The starting design is a 124-residue nanobody modelled against an ABM domain-containing protein from Pseudomonas.

Target sequence: MLKLAINTIELQAQMDDDLHMEILSLLNRIKRISPHCVKYNLTPNTSSDGWIIKFTWLDTASMRNHFSSESLQALLTLLVSRCSKLYFEETFSTLE

Starting nanobody: QVQLVESGGGSVQAGGSLRLSCAASGSTSSIKAMAWFRQAPGKGREGVAVISSSTDYADAVKGRFTISQDNAKNTLYLQMNSLKPEDTAMYYCAALNFSFFFNWKILIKTARYWGQGTQVTVSS

Computed backbone of the complex, before any changes:
């Protein structure tokens, strides 16, 4: 039984192509440079301007090391400037 | 659902002290960090202090204000010493569903729950 650490970012923004590309570039960089980052997803939420970013980590320590990173700060700085709603959550998922 | 209620505000002369309290109720297990913000008339809301596994303070209050929580983790405090007229503001309690801190602008945009505020007035 593997318990993965998950952080999610729920946002609301007018997502034009430039913003979408900026977000994906930063997410991809986080995935490439962050130890034990399993994957990321950027998916539409149920509202027309809503989106969910999800990062999945092998363990809590790797996720928390990410919380002090310059790459997360860059992502959050972009999101704060472009989004009308922005919420963060930490949670867990179990793989069988 | 988390509800936050501030108390302990009031009027005090410069050099005095006040202790603010913030009682949290509801689904408090989701709270990862808590903070105090303040807003003076005609100004934007600004960060004062934040507590999680560690503490941080705005430069203007360092050495004078102390943020703390009791062991039950349902009550946040702000001890304010050596108060100045520029500390006059409405003080707000905030709760966050994450434990990291980069800067006050990110914190204010991302705080999940806010209290109604308690007024602090420091007269010269």
């Amino acid at each position: 039984m593997l318990k993965l650490a998950i952080n999610t970012i729920e946002l609301q923004a007018q997502m034009d192509d430039d913003l979408h590309m900026e977000i994906l570039s930063l997410l991809n960089r986080i995935k490439r440079i962050s130890p034990h980052c399993v994957k990321y997803n950027l998916t539409p939420n149920t509202s027309s301007d809503g989106w969910i970013i999800k990062f999945t980590w092998l363990d809590t320590a790797s996720m928390r090391n990410h919380f002090s990173s310059e790459s997360l700060q860059a992502l959050l700085t972009l999101l704060v400037s472009r989004c009308s709603k922005l919420y963060f959550e930490e949670t867990f998922s179990t793989l069988e | 659902q988390v509800q936050l209620v501030e108390s302990g505000g009031g009027s005090v002369q410069a050099g005095g002290s006040l202790r603010l309290s913030c009682a949290a109720s509801g689904s408090t297990s989701s709270i990862k960090a808590m903070a105090w913000f303040r807003q003076a008339p005609g100004k934007g809301r600004e960060g004062v202090a934040v507590i999680s596994s560690s503490t941080d303070y705005a430069d203007a209050v360092k050495g004078r204000f102390t943020i703390s929580q009791d062991n039950a983790k349902n009550t946040l405090y702000l001890q304010m010493n050596s108060l100045k007229p520029e500390d006059t503001a409405m003080y707000y309690c905030a709760a966050l569903n994450f434990s990291f801190f980069f800067n006050w602008k990110i914190l204010i945009k991302t705080a999940r729950y806010w209290g109604q505020g308690t007024q602090v007035t420091v007269s010269s």

All structures here are computed, and every verdict on binding comes from a predicted assessment of the interface, not a measurement. Residues are numbered sequentially along each chain, without an antibody numbering scheme.

The nanobody lays its CDR3 loop across a helical stretch and a strand of the target. On the helical side, binder Phe100, Phe102 and Ile106 gather around target Leu76, and binder Lys109 rests against Val80. Along the strand and the loop before it, binder Phe98 and Phe100 meet target Phe88, Thr110 meets Leu86, and Arg112 meets Tyr87. Binder Ser99 hydrogen-bonds to target Arg64 and Glu90. Each round alters the current lead, the best design so far.

What does the CDR3 replacement K105L do? Computed binding stays about level. The lysine has no steady partner, and the leucine only grazes target Val80, while binder Lys109 loses a hydrogen bond to the backbone of target Cys83. The starting design remains the current lead.

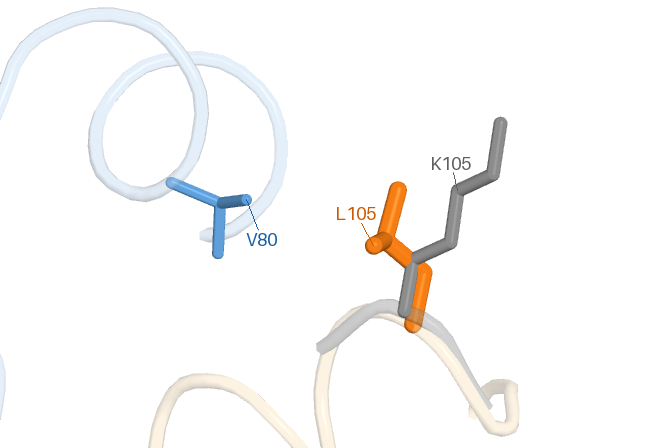
K105L is shown near target Val80, with the old side chain gray, the new one orange and the target residue blue. Throughout, dashed lines are the polar contacts of just the one model drawn; some don't hold up in repeat predictions, and the text doesn't count them.

What if K105L comes with S53A in CDR2 and F98G in CDR3? This variant far outperforms the start in silico and becomes the current lead, carrying all three replacements forward. Leu105 now rests on target Val80, and position 53 still has no steady contact. Gly98 only brushes target Phe88 and Glu90, where the phenylalanine lay against Phe88, and binder Phe100 loses target Leu72. The contacts do not explain so large a gain. Glycine may let the loop settle more comfortably, but no single replacement can take the credit.

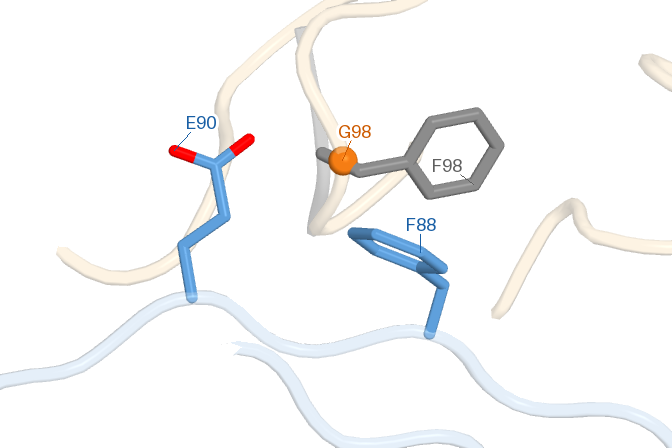
F98G is shown with target Phe88 and Glu90.

How do K32F in CDR1 and N97V and F102L in CDR3 fare together? Computed binding drops sharply, and the nanobody can no longer be placed reliably. In the current lead, binder Lys32 leans on target Glu90, Asn97 hydrogen-bonds to Glu89, and Phe102 nestles among Phe67, Ser68, Leu72, Gln73 and Leu76. Losing either polar side chain or the broad ring could be responsible.

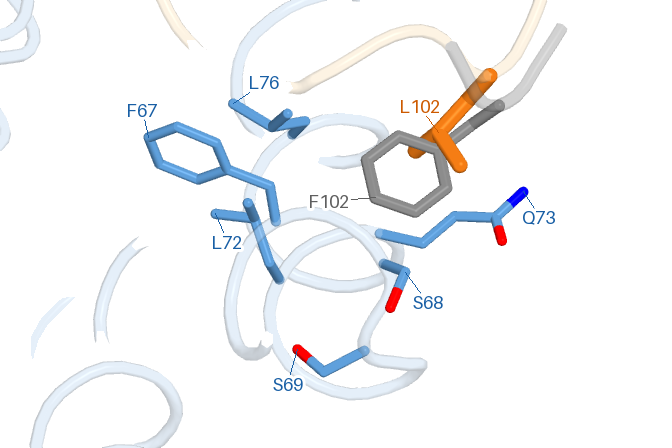
F102L is shown with target Phe67, Ser68, Leu72, Gln73 and Leu76.

How does F100L, a single swap of ring for branched chain, compare? It underperforms the current lead in silico. Phe100 touches target Phe67, Leu76 and Phe88, whereas leucine misses Leu76. Binder Asn97 gains a backbone hydrogen bond with target Glu90 and Lys109 gains contact with target Leu86, but these apparently do not make up for the ring's reach.

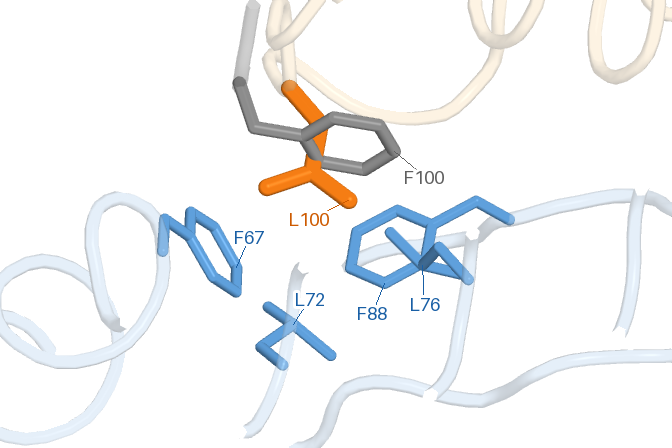
F100L is shown with target Phe67, Leu72, Leu76 and Phe88.

What happens further along CDR3 with T110Y? The replacement is predicted to destabilize the complex severely. Threonine sits against target Leu86, while the tyrosine variant has no dependable binding arrangement. This round alone cannot say whether the trouble is the ring's bulk or the hydroxyl at its tip.

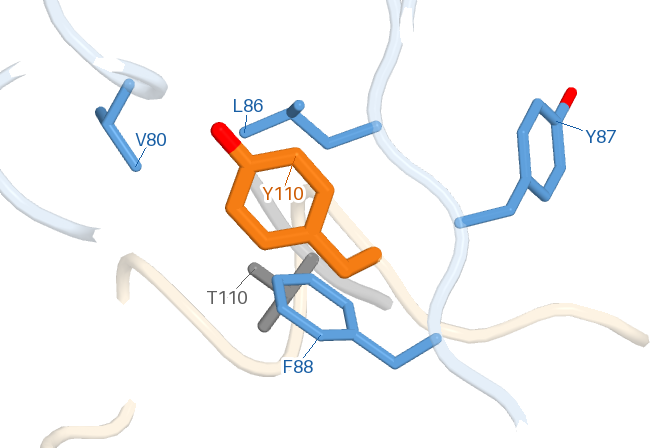
T110Y is shown with target Val80, Leu86, Tyr87 and Phe88.

And what of an aromatic ring early in the loop, N97F? Computed binding goes down steeply, with no trustworthy model of the complex. Asn97 lies against target Glu89 and hydrogen-bonds to it. Phenylalanine's side chain cannot form that bond and would put a large nonpolar group beside a carboxylate, a plausible reason for the loss.

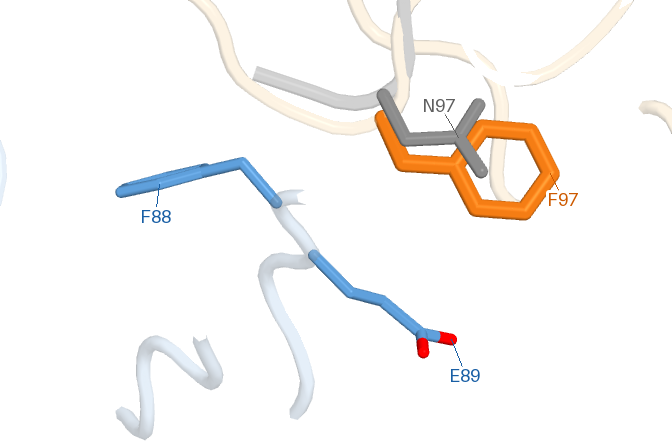
N97F is shown with target Phe88 and Glu89.

How does the interface respond to the nonpolar exchanges L105M, I106V and A111V? The variant underperforms in silico by a wide margin. Met105 gives up leucine's contact with target Val80, residue 106 shifts from Leu76 to Val80 and Phe88, and residue 111 still just skims Tyr87. Binder Gly98 and Thr110 pick up interactions with target Phe88, but Phe102 loses Ser68 and Leu72, and Lys32 loses Glu90. The loop seems to slide away from the helical side, though which replacement drives this is unknown.

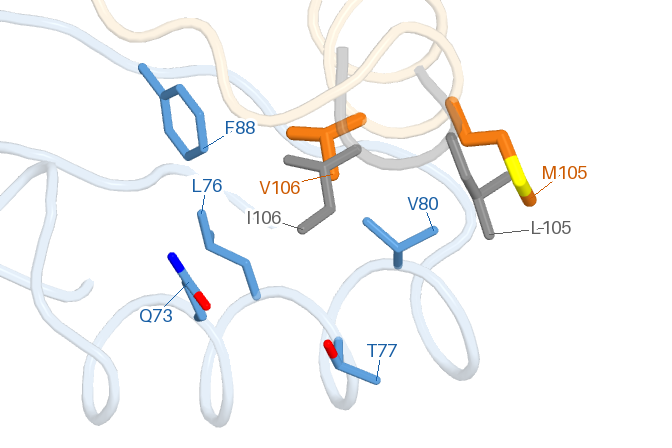
I106V and L105M are shown with target Gln73, Leu76, Thr77, Val80 and Phe88.

What comes of combining N97G, G98F and L105Y? Together they are predicted to destabilize the complex greatly. Gly97 trades the side-chain hydrogen bond to target Glu89 for a backbone one with Glu90. Phe98 returns to target Phe88, Tyr105 keeps the contact with Val80, and binder Arg112 gains a salt bridge to target Glu10. New contacts evidently need not add up to a better design. Losing Asn97 or restoring bulk at 98 may outweigh them.

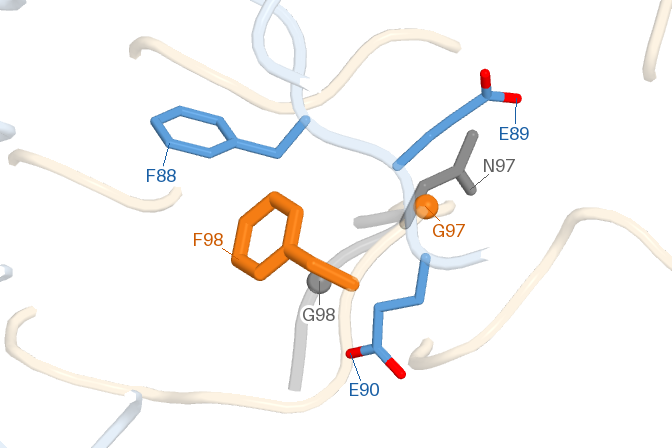
N97G and G98F are shown with target Phe88, Glu89 and Glu90.

Does it matter which positive residue sits at 112, as in R112K? It does, for computed binding falls a long way. Like arginine, the lysine lies against target Tyr87 and forms a salt bridge with Glu89, so the contacts leave this result unexplained.

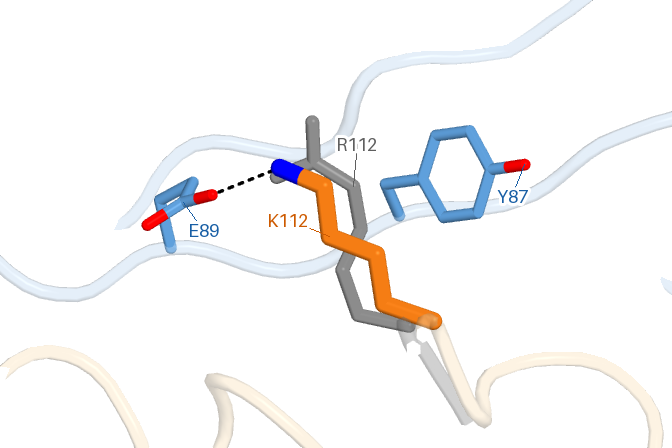
R112K is shown with target Tyr87 and Glu89.

What is the effect of adding a negative charge with N97E? The variant heavily underperforms in silico and has no reliable placement on the target. Asparagine's amide can donate a hydrogen bond to target Glu89, whereas glutamate would probably repel that acidic partner. Neither a bulky nonpolar residue nor an acidic one has stood in for Asn97.

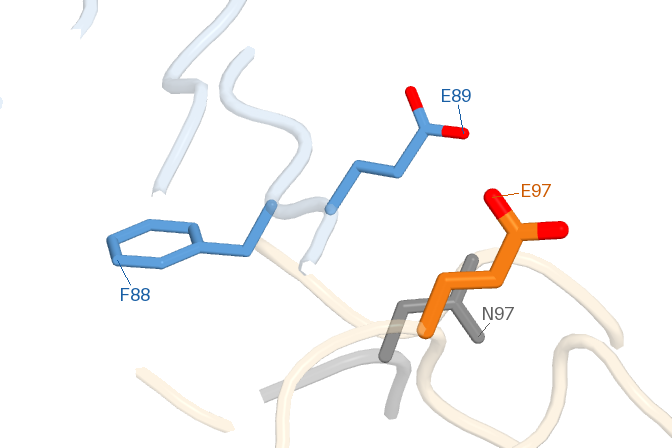
N97E is shown with target Phe88 and Glu89.

How does phenylalanine fare in place of threonine, T110F? Computed binding goes up, and this variant becomes the current lead. Where threonine meets only target Leu86, the ring spans Leu76, Leu86, Tyr87 and Phe88, joining the helical side to the strand. Binder Asn97 now rests on and hydrogen-bonds to target Tyr87 and pairs its backbone with Glu90, while Leu105 leaves Val80. Tyrosine differs from phenylalanine only by a hydroxyl, so the earlier T110Y result suggests that this largely nonpolar site takes a ring but not a polar tip.

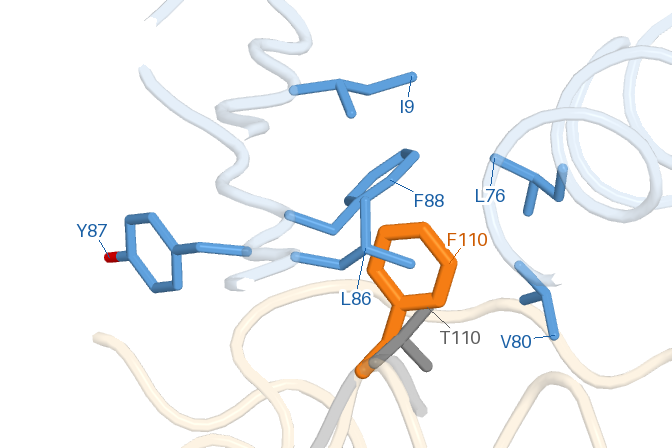
T110F is shown with target Ile9, Leu76, Val80, Leu86, Tyr87 and Phe88.

What follows from making F100T, I106M and R112Q at once? The set is predicted to be strongly destabilizing, and no convincing bound arrangement emerges. In the current lead, Phe100 touches target Phe67, Leu76 and Phe88, Ile106 touches Leu76, and Arg112 touches Tyr87. Small, polar threonine is a likely liability given F100L, but position 112 has also proved sensitive, so the blame cannot be assigned.

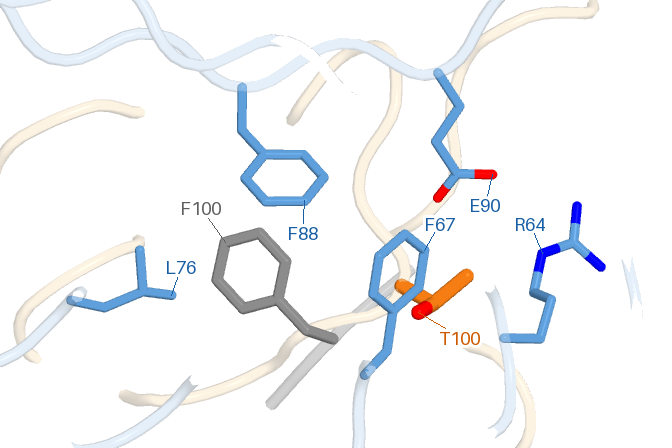
F100T, with the variant laid onto the earlier design's pose, is shown with target Arg64, Phe67, Leu76, Phe88 and Glu90.

Where do N97V, S99Q and F110Y take the design? Computed binding plunges, leaving the nanobody's position uncertain. Valine cannot keep Asn97's side-chain hydrogen bond to target Tyr87, glutamine may be too long for Ser99's place by Arg64 and Glu90, and tyrosine brings a hydroxyl to the site around Leu76 and Leu86. The result agrees with T110Y without isolating any cause.

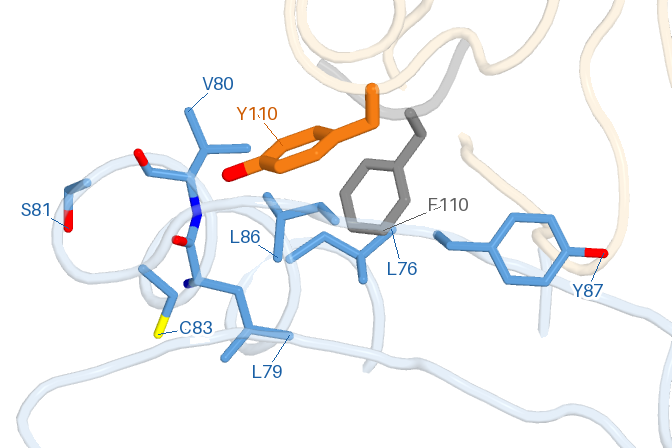
F110Y, with the variant laid onto the earlier design's pose, is shown with target Leu76, Leu79, Val80, Cys83, Leu86 and Tyr87.

What does enlarging residue 105 through L105F bring? It is predicted to stabilize the complex, and the variant takes over as the current lead. Leu105 has no steady target contact by this stage, and phenylalanine only brushes target Val80. A larger ring might shelter the edge of the nonpolar patch, but so light a touch hardly explains the gain.

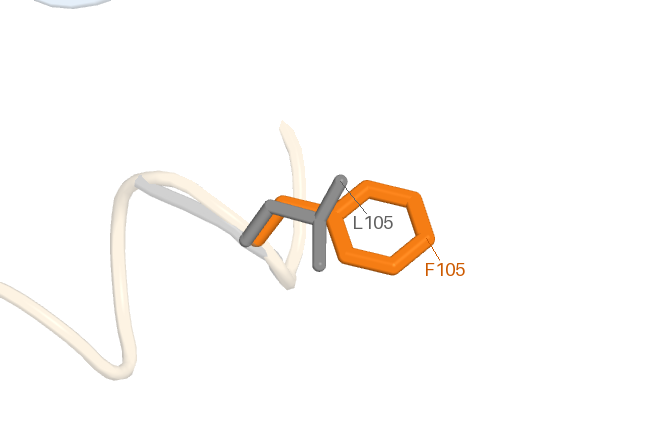
L105F is shown with no target residue close enough to be drawn.

How does giving position 98 a side chain, G98Y, turn out? The variant greatly underperforms the current lead in silico. Tyrosine presses against target Phe88, which glycine only grazes, while binder Phe100 gains target Phe67 and Leu72, and Phe110 gains Val80. These added contacts do not account for a loss. Together with the rounds that remove and restore Phe98, the result suggests that the loop benefits from glycine's small size or backbone freedom.

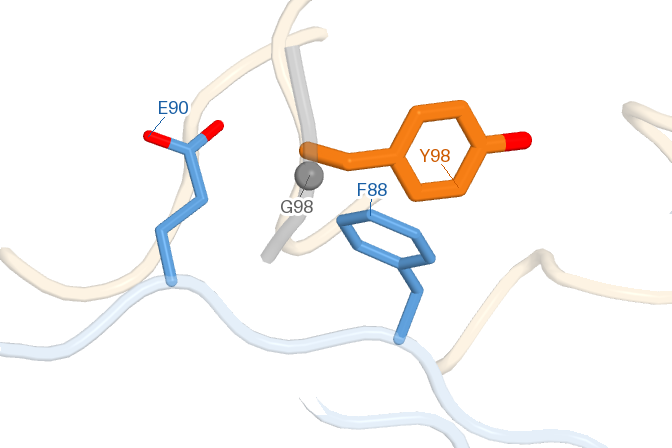
G98Y is shown with target Phe88 and Glu90.

What about a long, positive side chain next door, S99R? Computed binding goes far down. Serine hydrogen-bonds to target Arg64 and Glu90, and its backbone also bonds to Glu90. Arginine still lies against Glu90 but loses those bonds and brings its charge close to Arg64. Repulsion and lost hydrogen bonding probably both contribute.

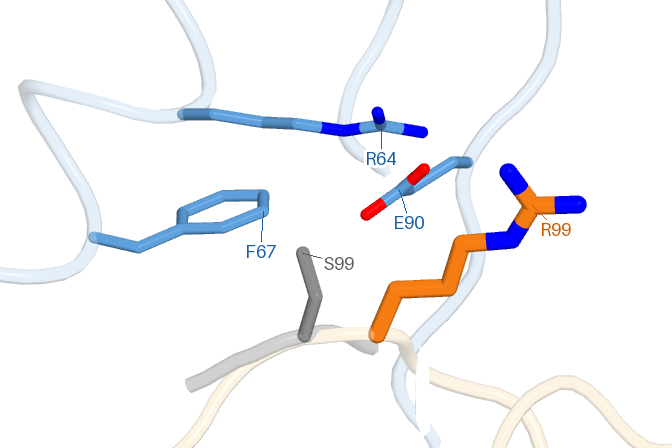
S99R is shown with target Arg64, Phe67 and Glu90.

What happens when one ring is exchanged for another in F102H? The replacement is predicted to destabilize the complex badly, and the model finds no dependable placement. Phe102 lies among target Phe67, Ser68, Leu72, Gln73 and Leu76. Histidine is smaller and more polar, and likely covers their nonpolar surfaces poorly.

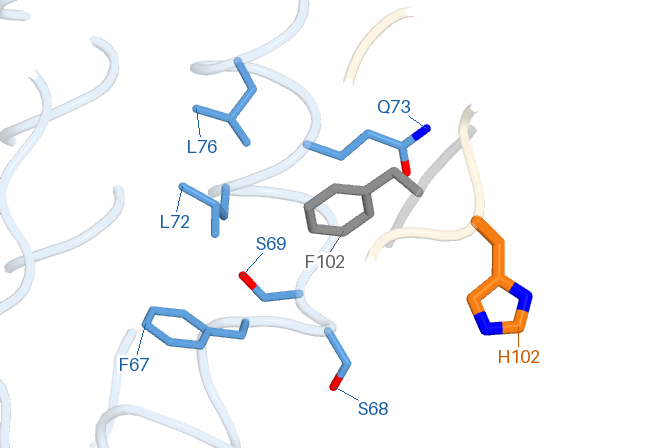
F102H, with the variant laid onto the earlier design's pose, is shown with target Phe67, Ser68, Leu72, Gln73 and Leu76.

The best design overall comes from the L105F round. Relative to the start it carries S53A, F98G, K105F and T110F, and it far outperforms the start in silico, with a confidently predicted interface.

Final nanobody: QVQLVESGGGSVQAGGSLRLSCAASGSTSSIKAMAWFRQAPGKGREGVAVISASTDYADAVKGRFTISQDNAKNTLYLQMNSLKPEDTAMYYCAALNGSFFFNWFILIKFARYWGQGTQVTVSS

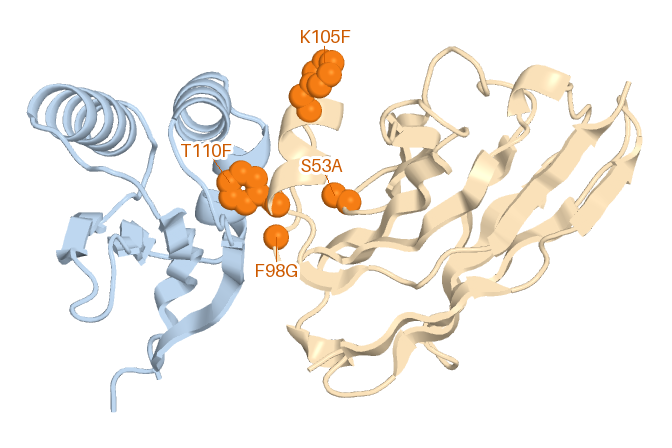
The whole final complex is shown with the target pale blue, the binder pale orange and the side chains that differ from the start as orange spheres.

For this target, the predictions favor a CDR3 that covers the nonpolar surface around Leu76 and Phe88 with phenylalanines at binder positions 100, 102 and 110, supported by Ile106 on Leu76 and Lys109 on Val80. Beside that patch they favor short hydrogen-bonding side chains, with binder Asn97 facing target Tyr87 and Ser99 facing Arg64 and Glu90. They also prefer glycine at 98, phenylalanine at 105 and arginine at 112, for reasons the contacts leave open. They argue against polar rings at 102 or 110, a smaller side chain at 100, aromatic bulk at 97 or 98, and charges that would face like charges on the target, such as glutamate at 97 or arginine at 99.